Client: The target is the co-chaperone protein HscB homolog from Pseudoalteromonas atlantica: MNYFALFNLTPSFDVDKAALAATYQQLQKLTHPDRFATASERDKLIALQKNAQVNDGYQVLKTPLSRAEHMLELRGVELQHEQKTMQDGAFLMQQMEWREQLDDAQHASDPLTALESLDDEVAADIKRLLSELGGFLEQSDDAANENAANLVRKLKFLFKLRHEIEIKEDALSDF

The starting nanobody is: QVQLVESGGGLVQPGGSLRLSCAASGFTFEDYIMTWVRQAPGKGPEWIAVIQGSGVLGRTDSTKGRFTISRDNAKNTLYLQMTSLKPEDTALYYCAKYDLEEQRIDYRGPGTQVTVSS

Structure prediction before any mutation:
């Protein structure tokens, strides 16, 4: 399924969020069960299926990471994330160091400030990688698409780490 | 039961060499990323090098050119060849199994002490 086509868009990493939300609302209205109240049971089921596709497409297109994944899938690029797909040891070593800082944050002189500093570092890397990802997606050749796939794998690591930082901040703030 | 057992540490003079070994059991060794970590007294852990399959994925700058990670998958053994040792290399050295799906070390050995002193 091409969700860009469903939303009447050309595939692009840059998406106008307001226009996307407006198109979503229009498609929701066209597939809403109330418009099919007097239709056959078959037509009601088709409408429900289309409504589900619209909802799924909106969730995929509305965030940069899932949008990029969808673009690469449309290009036939494999995104499997087995152990053999992580080939950047410097990135892994940085992740190991950041996770150690996260695990030891309660031993810092100011634990919440330590977590905020760690989050700022991770957020800066996410911003940099998203910019690089957009650049490779514009180039669209095989080498650029493979580089984009590698960035998607790294961004998944960073978003997971950032979520874990948030959980730790919440736990420490309750004291 | 996963086990990692390090050996080959000891007292060595500056400029000397050591080879550390890590015997692994209880998992399919060749399928996993393995790493060497060191921890000096009063300091946090330092990740030295990371290996996947038979290919080195990365290494820290502080030991680059002096330390070499390798593995023998037929013997389920991880190695760290250390040369040109310095007093600042004094630390507990341990091997660890990295779980890429969980993005964490899930097992580490008890370590072997390396002391570099005159």
């Amino acid at each position: 399924m091409n969700y860009f086509a469903l939303f009447n868009l050309t595939p692009s990493f840059d998406v106008d969020k307001a226009a996307l939300a407006a198109t979503y609302q229009q498609l929701q209205k066209l597939t809403h069960p109330d418009r099919f109240a007097t239709a056959s049971e078959r037509d009601k089921l088709i409408a429900l299926q289309k409504n589900a596709q619209v909802n799924d497409g909106y969730q995929v297109l509305k965030t940069p990471l899932s949008r990029a994944e969808h673009m690469l899938e449309l290009r036939g690029v494999e995104l499997q994330h087995e152990q053999k797909t992580m080939q950047d040891g410097a990135f892994l070593m940085q992740q190991m160091e950041w996770r150690e800082q996260l695990d030891d944050a309660q031993h810092a002189s100011d634990p919440l400030t330590a977590l905020e500093s760690l989050d700022d570092e991770v957020a800066a890397d996410i911003k940099r990688l998203l910019s690089e990802l957009g650049g490779f997606l514009e180039q669209s050749d095989d080498a650029a698409n493979e580089n984009a796939a590698n960035l998607v794998r790294k961004l998944k690591f960073l978003f997971k780490l950032r979520h874990e930082i948030e959980i730790k901040e919440d736990a420490l703030s309750d004291f | 039961q996963v086990q990692l057992v390090e050996s080959g540490g000891g007292l060595v003079q500056p400029g000397g060499s050591l080879r550390l070994s890590c015997a692994a059991s209880g998992f399919t060794f060749e399928d996993y990323i393995m790493t060497w970590v060191r921890q000096a007294p009063g300091k946090g852990p330092e990740w030295i090098a990371v290996i996947q399959g038979s290919g080195v994925l990365g290494r820290t700058d502080s030991t680059k050119g002096r330390f070499t990670i390798s593995r023998d998958n037929a013997k389920n053994t991880l190695y760290l060849q250390m040369t040109s040792l310095k007093p600042e290399d004094t630390a507990l050295y341990y091997c660890a199994k990295y779980d890429l799906e969980e993005q964490r070390i899930d097992y580490r050995g008890p370590g072997t002490q390396v002391t570099v002193s005159s």

Consultant: All structures and binding outcomes here are computed predictions, not measurements.

Client: Numbering each chain sequentially, what's the binding outcome of the binder mutation Gly58Gln?

Consultant: No meaningful shift is predicted. In CDR2, glycine only grazes target Gly89, Ala90 and Met93, while glutamine packs against them and hydrogen-bonds to the Ala90 backbone. Binder Gln103 loses some contacts, perhaps offsetting that gain.

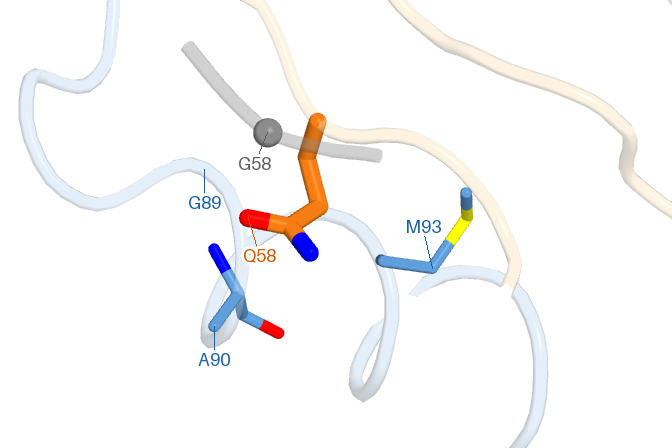
Gly58Gln, with the old residue gray, the new one orange, and target Gly89, Ala90 and Met93 blue. The close-ups each come from a single predicted structure, whose polar contacts are dashed; some don't hold up in repeat predictions, and the text doesn't count them.

Client: Rate Gln103Met: helps, hurts, or neutral?

Consultant: It hurts predicted binding. This CDR3 glutamine hydrogen-bonds to target Arg99 and rests against Phe157 and Lys160. With methionine, the binder cannot be placed reliably, possibly because the polar amide helps seat the loop.

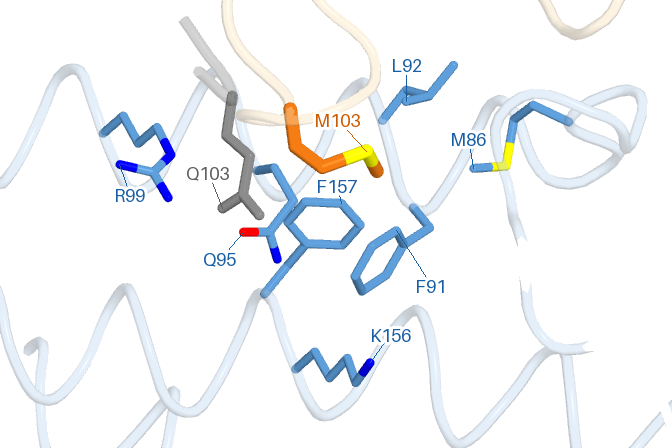
Gln103Met, with target Gln95, Arg99 and Phe157.

Client: Does Gln52Thr make the binder stick better?

Consultant: No, predicted binding stays roughly where it was. Either CDR2 side chain merely brushes target Met86, and threonine's added touch on Leu92 is just as faint.

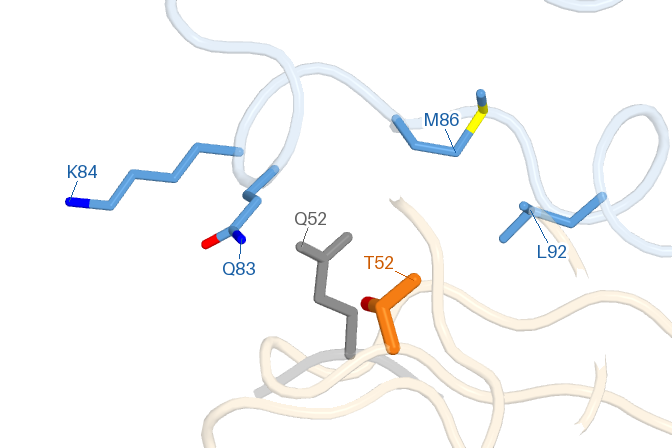
Gln52Thr, with target Met86 and Leu92.

Client: Should Tyr98Phe be considered a downgrade from the incumbent?

Consultant: No, it is modelled as a lateral move. This CDR3 ring stays against target Leu92 and trades Met96 for Phe157, suggesting that the hydroxyl is dispensable.

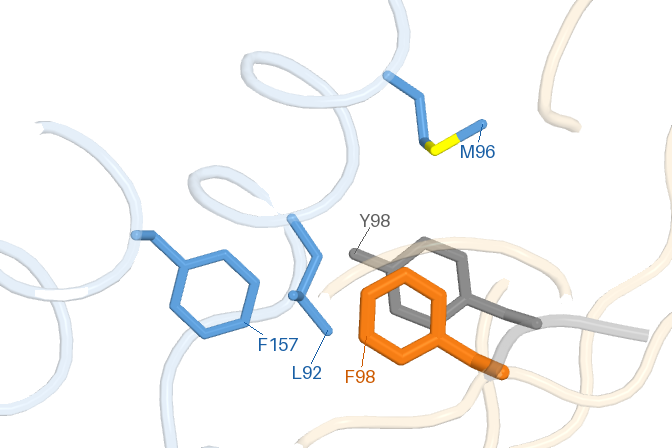
Tyr98Phe, with target Leu92, Met96 and Phe157.

Client: Would you expect Asp31Gln, Leu100Lys and Gln103Val together to loosen the binder's hold?

Consultant: Yes, the predicted hold loosens greatly, with no dependable binding mode. Binder Asp31, in CDR1, has no steady contact to lose. But lysine puts a charge where CDR3's Leu100 meets the target's nonpolar Met86 and Phe157, and valine's side chain cannot hydrogen-bond to target Arg99. Either could contribute.

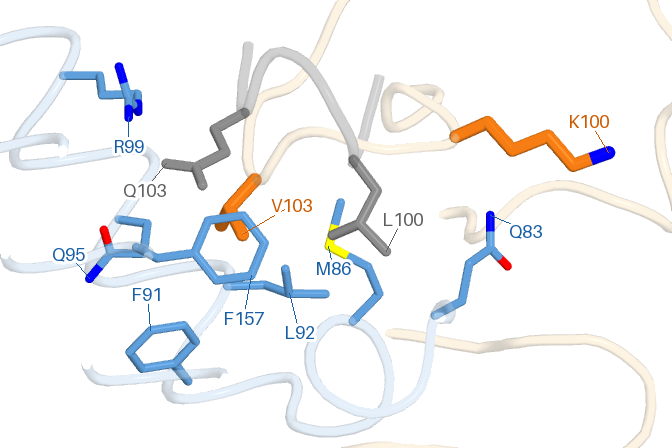
Gln103Val and Leu100Lys, with target Met86, Arg99 and Phe157.

Client: Up, down, or flat: how does Leu100Phe affect binding?

Consultant: Slightly up in the prediction, making this candidate the incumbent. Phenylalanine keeps leucine's contacts with target Met86 and Phe157 and also reaches Glu82, while binder Arg104 settles against target Arg99. The larger ring plausibly covers a little more surface.

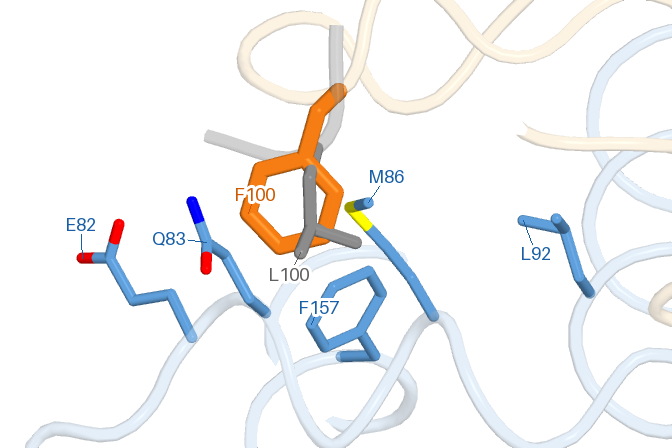
Leu100Phe, with target Glu82, Met86 and Phe157.

Client: What's the binding outcome of Tyr98Ile?

Consultant: No meaningful computed shift. Isoleucine covers target Leu92 and Met96 as tyrosine does, so an aromatic ring seems unnecessary. Binder Glu102 gains bonds to target Arg99 and Lys160, while binder Gln103 loses its bonds to that arginine.

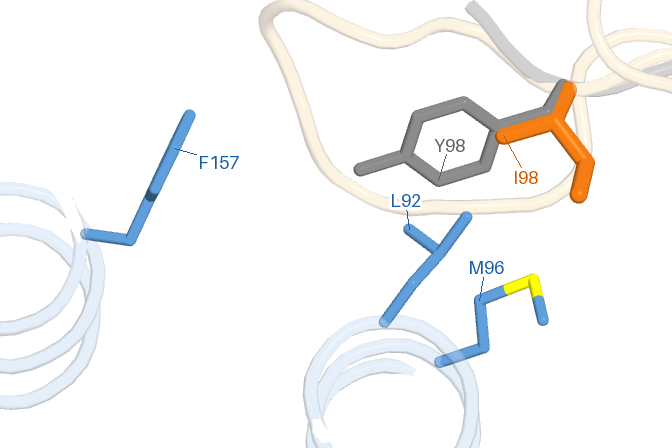
Tyr98Ile, with target Leu92, Met96 and Phe157.

Client: Rate Arg59Phe, Glu102Tyr and Arg104Phe together: helps, hurts, or neutral?

Consultant: The combination hurts predicted binding badly, leaving no trustworthy placement. In the incumbent, CDR2's Arg59 and CDR3's Glu102 only skim target Met93 and Arg99, respectively, whereas CDR3's Arg104 forms salt bridges with target Asp103 and Glu164. Losing those is my main suspect, though this candidate cannot separate the mutations.

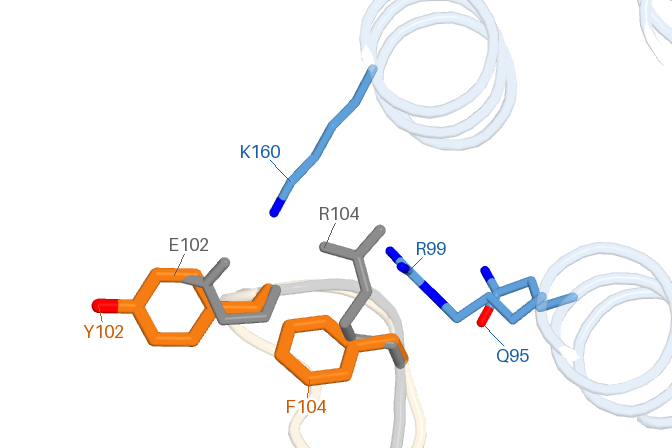
Arg104Phe and Glu102Tyr, with the old binder overlaid on the new pose beside target Gln95, Arg99 and Lys160.

Client: Do Gln52Tyr, Ser54Asp and Gly58His make the binder stick better?

Consultant: Yes, predicted binding improves, and all three CDR2 mutations join the incumbent. Where glutamine hardly reaches the target, Tyr52 lies against its Met86 and Gln87 and hydrogen-bonds to the backbone of Met86 and Asp88. Binder His58 rests on target Gly89, Ala90 and Met93, a patch glycine scarcely touches. Position 54 goes from no steady contact to grazing target Gln87.

Fuller coverage of this loop and helix start may outweigh a lost backbone bond between binder Leu57 and target Gly89, but the credit belongs to the set.

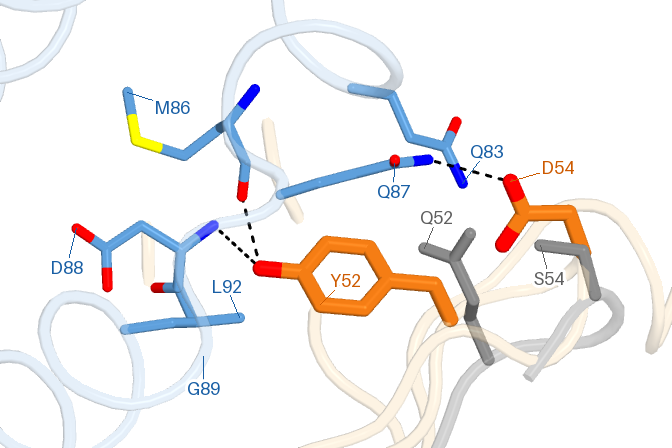
Gln52Tyr and Ser54Asp, with target Met86, Gln87 and Asp88.

Client: Is going back with Phe100Leu a downgrade from this incumbent?

Consultant: Probably a downgrade in predicted binding, so phenylalanine stays. The ring now sits against target Gln83. Leucine keeps that contact and adds Phe157, while binder Tyr52 loses its packing with target Gln87. These contacts don't clearly explain the result.

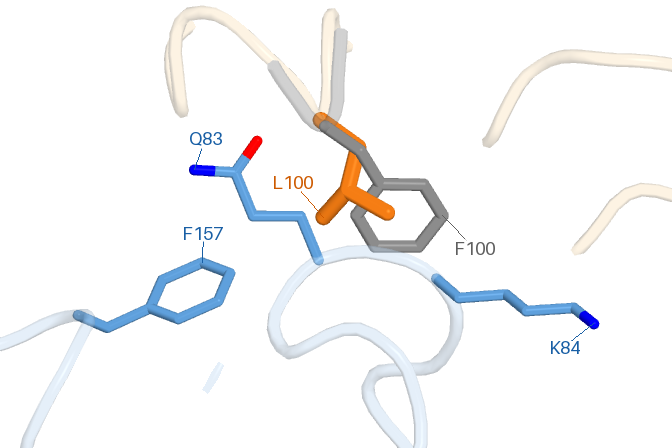
Phe100Leu, with target Gln83, Lys84 and Phe157.

Client: Would you expect Tyr52Asn, Phe100Leu and Glu101Ser to loosen the hold?

Consultant: Yes, the modelled hold loosens. Binder Asn52 keeps the backbone bond to target Met86 but lacks tyrosine's packing and its bond to Asp88. In CDR3, Leu100 adds contact with target Met86 and Phe157, and Ser101 preserves glutamate's backbone bond to target Lys160. The smaller footprint at 52 may matter, as may lost packing on target Met96.

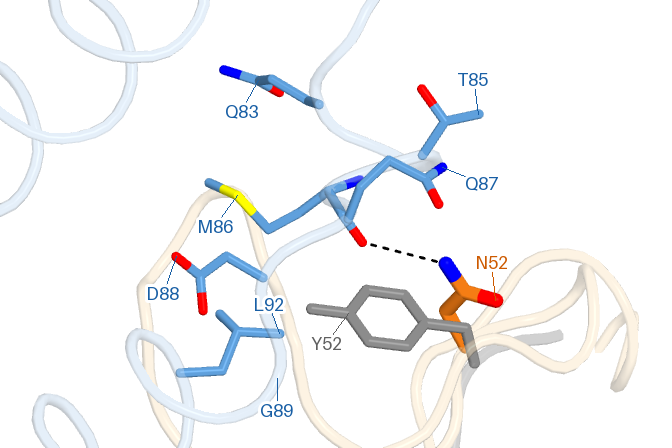
Tyr52Asn, with target Met86, Gln87 and Asp88.

Client: Up, down, or flat for Phe100Asp?

Consultant: Flat, by prediction, so the incumbent stands. Packing against target Gln83 gives way to a hydrogen bond with Thr85. Polar contacts can apparently substitute for the ring, so this position need not be hydrophobic.

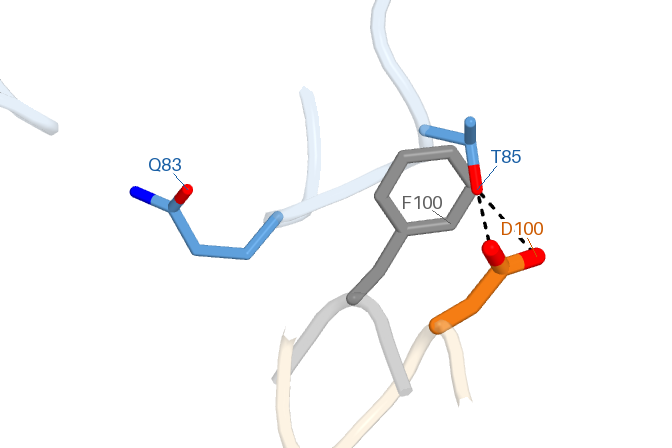
Phe100Asp, with target Gln83 and Thr85.

Client: What's the binding outcome of Ile33Val, Tyr52Asn and Phe100Leu?

Consultant: A predicted reduction. In CDR1, valine keeps isoleucine's contact with target Leu92 and adds Thr85. Binder Leu100 leaves target Gln83 for Thr85, Met86, Leu92 and Phe157. However, binder Asn52 again misses target Gln87 and Asp88, and framework Trp47 loses packing with target Glu97 and Glu100. The new contacts seem not to compensate.

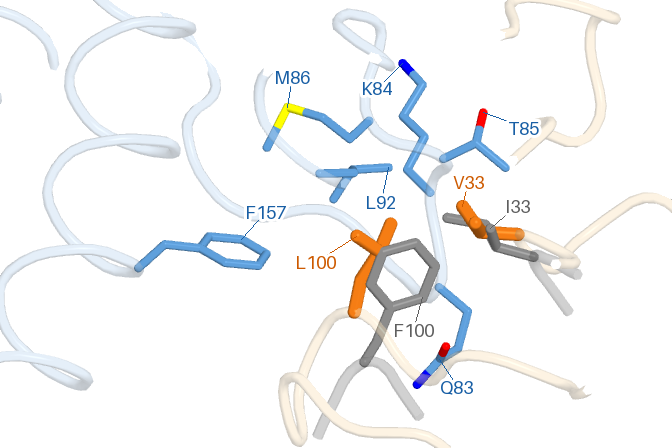
Phe100Leu and Ile33Val, with target Thr85, Met86, Leu92 and Phe157.

Client: Rate Arg104Asn: helps, hurts, or neutral?

Consultant: It hurts predicted binding severely. Asparagine hydrogen-bonds to target Arg99 and removes a close pairing of positive charges, but the salt bridges to target Asp103 and Glu164 vanish and the binder shifts position. This lone mutation isolates the arginine's importance, most likely as a long, positive side chain reaching both acids.

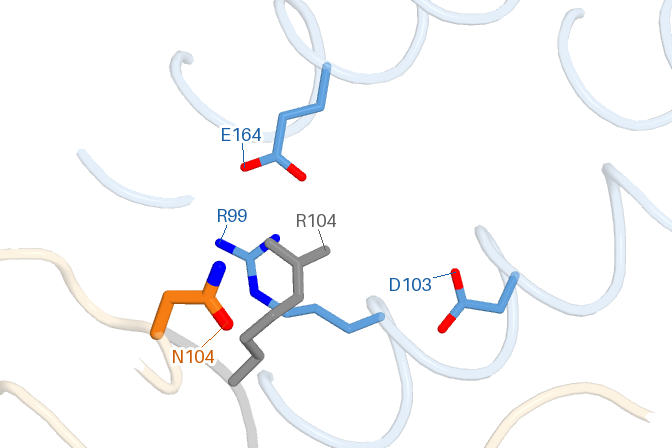
Arg104Asn, with target Arg99, Asp103 and Glu164.

Client: Do Tyr52Lys, His58Gly and Asp106Gln make the binder stick better?

Consultant: No, they make computed binding worse. Lysine engages target Thr85 instead of tyrosine's stretch from Met86 to Asp88, and glycine only skims the patch histidine covers. Position 106 in CDR3 has no steady contact either way, so thinner CDR2 packing is the likelier cause.

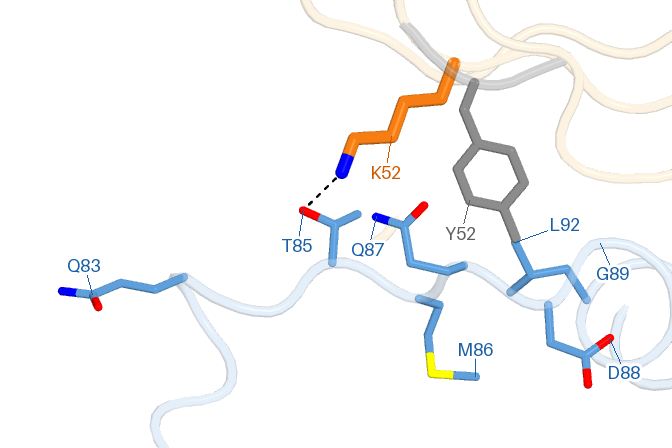
Tyr52Lys, with target Thr85, Met86, Gln87 and Asp88.

Client: Should the candidate with His58Leu, Phe100Leu and Glu102Val count as a downgrade?

Consultant: Yes, a large predicted downgrade. In the incumbent, His58 covers target Gly89, Ala90 and Met93, Phe100 meets target Gln83, and Glu102 brushes target Arg99. The candidate has no reliable docked structure, so its contacts cannot tell us which change matters.

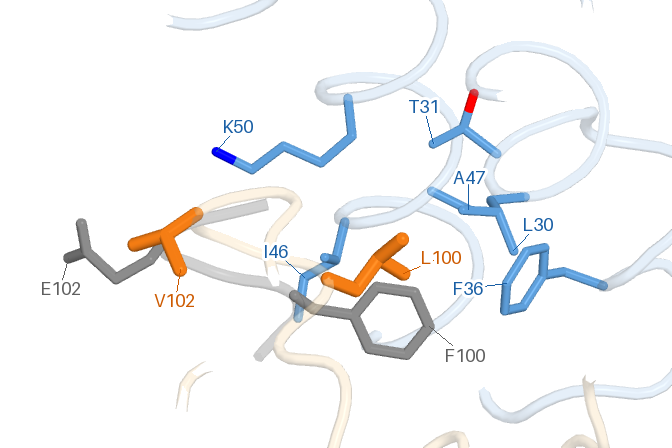
Phe100Leu and Glu102Val, with the old binder overlaid on the new pose beside target Leu30, Phe36 and Ile46.

Client: Would you expect His58Tyr, Phe100Leu and Arg104Gly to loosen the hold?

Consultant: Yes, the expected hold is far looser, and no convincing arrangement emerges. Glycine cannot bridge to target Asp103 and Glu164, which fits the Arg104Asn result, though disturbed packing at binder positions 58 and 100 could add to the loss.

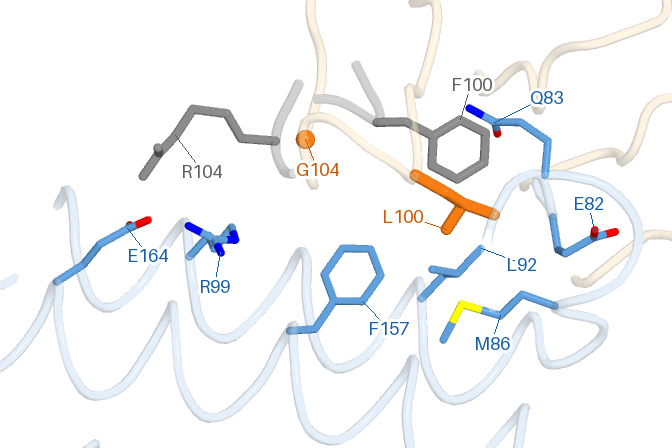
Phe100Leu and Arg104Gly, with target Gln83, Arg99, Phe157 and Glu164.

Client: Up, down, or flat: how does Tyr98Thr affect binding?

Consultant: Up, in the prediction, and this candidate becomes the incumbent. Threonine keeps tyrosine's contact with target Met96 but gives up Leu92. Binder Glu102 gains a backbone hydrogen bond to target Arg99 and a salt bridge with Lys160, and binder Gln103 meets target Gln95.

A smaller residue may let CDR3 settle differently. Yet Tyr98Ile brings the same Glu102 bonds to an earlier incumbent without benefit, so they are not a full explanation.

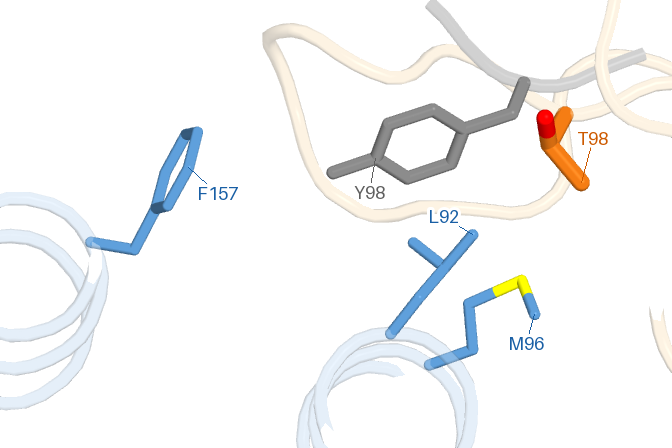
Tyr98Thr, with target Leu92, Met96 and Phe157.

Client: What's the binding outcome of Val56Asn, Glu102Tyr and Arg104Asn?

Consultant: A large predicted reduction, with the binder's placement left uncertain. The candidate replaces the CDR2 valine resting on target Gln87 and removes the CDR3 charges paired with target Lys160, Asp103 and Glu164. The lost salt bridges probably matter, since Arg104Asn is damaging even alone.

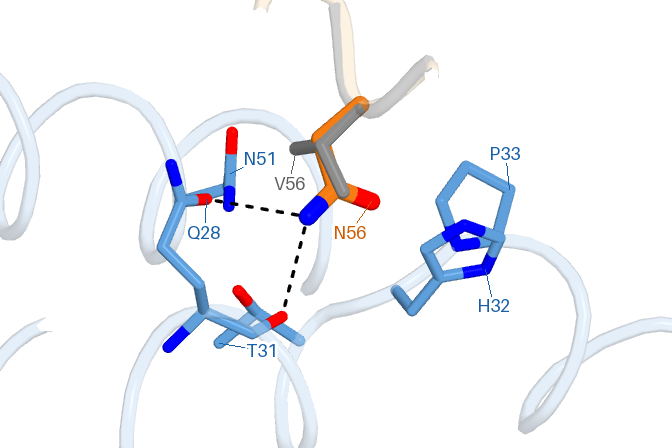
Val56Asn, with the old binder overlaid on the new pose beside target Thr31, His32 and Pro33.

Client: Which candidate comes out best overall?

Consultant: The one carrying Gln52Tyr, Ser54Asp, Gly58His, Tyr98Thr and Leu100Phe: QVQLVESGGGLVQPGGSLRLSCAASGFTFEDYIMTWVRQAPGKGPEWIAVIYGDGVLHRTDSTKGRFTISRDNAKNTLYLQMTSLKPEDTALYYCAKTDFEEQRIDYRGPGTQVTVSS

It is predicted to bind far better than the start, with moderate confidence in its modelled interface.

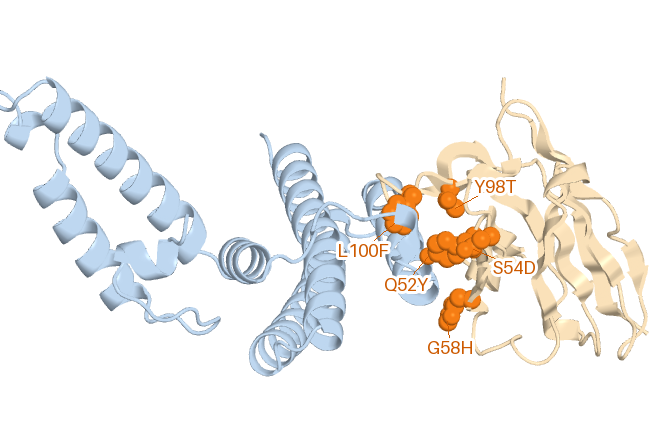
The final complex, with the target pale blue, the binder pale orange and side chains that differ from the start as orange spheres.

Client: What does this target want from a binder?

Consultant: The predictions most clearly favor arginine at binder position 104, pairing with target Asp103 and Glu164. Beside it, they prefer glutamine to methionine at 103, and the best candidate keeps Glu102 opposite target Lys160.

In CDR2, they favor Tyr52 and His58, introduced together with Asp54: rings with polar groups that cover target Gln87 through Ala90 and Met93. The target's nonpolar helix face, Leu92, Met93 and Met96, is met by binder Ile33, Trp47, Val50 and Thr98. Position 98 needs no ring, and small threonine beats tyrosine. At 100, phenylalanine has a modest edge over leucine, but aspartate does about as well as phenylalanine.

The predictions argue against losing the charge at 104, making 103 nonpolar, or combinations that strip out the CDR2 rings. Extra contacts at a single position are not enough to expect tighter binding, because contacts elsewhere often give way.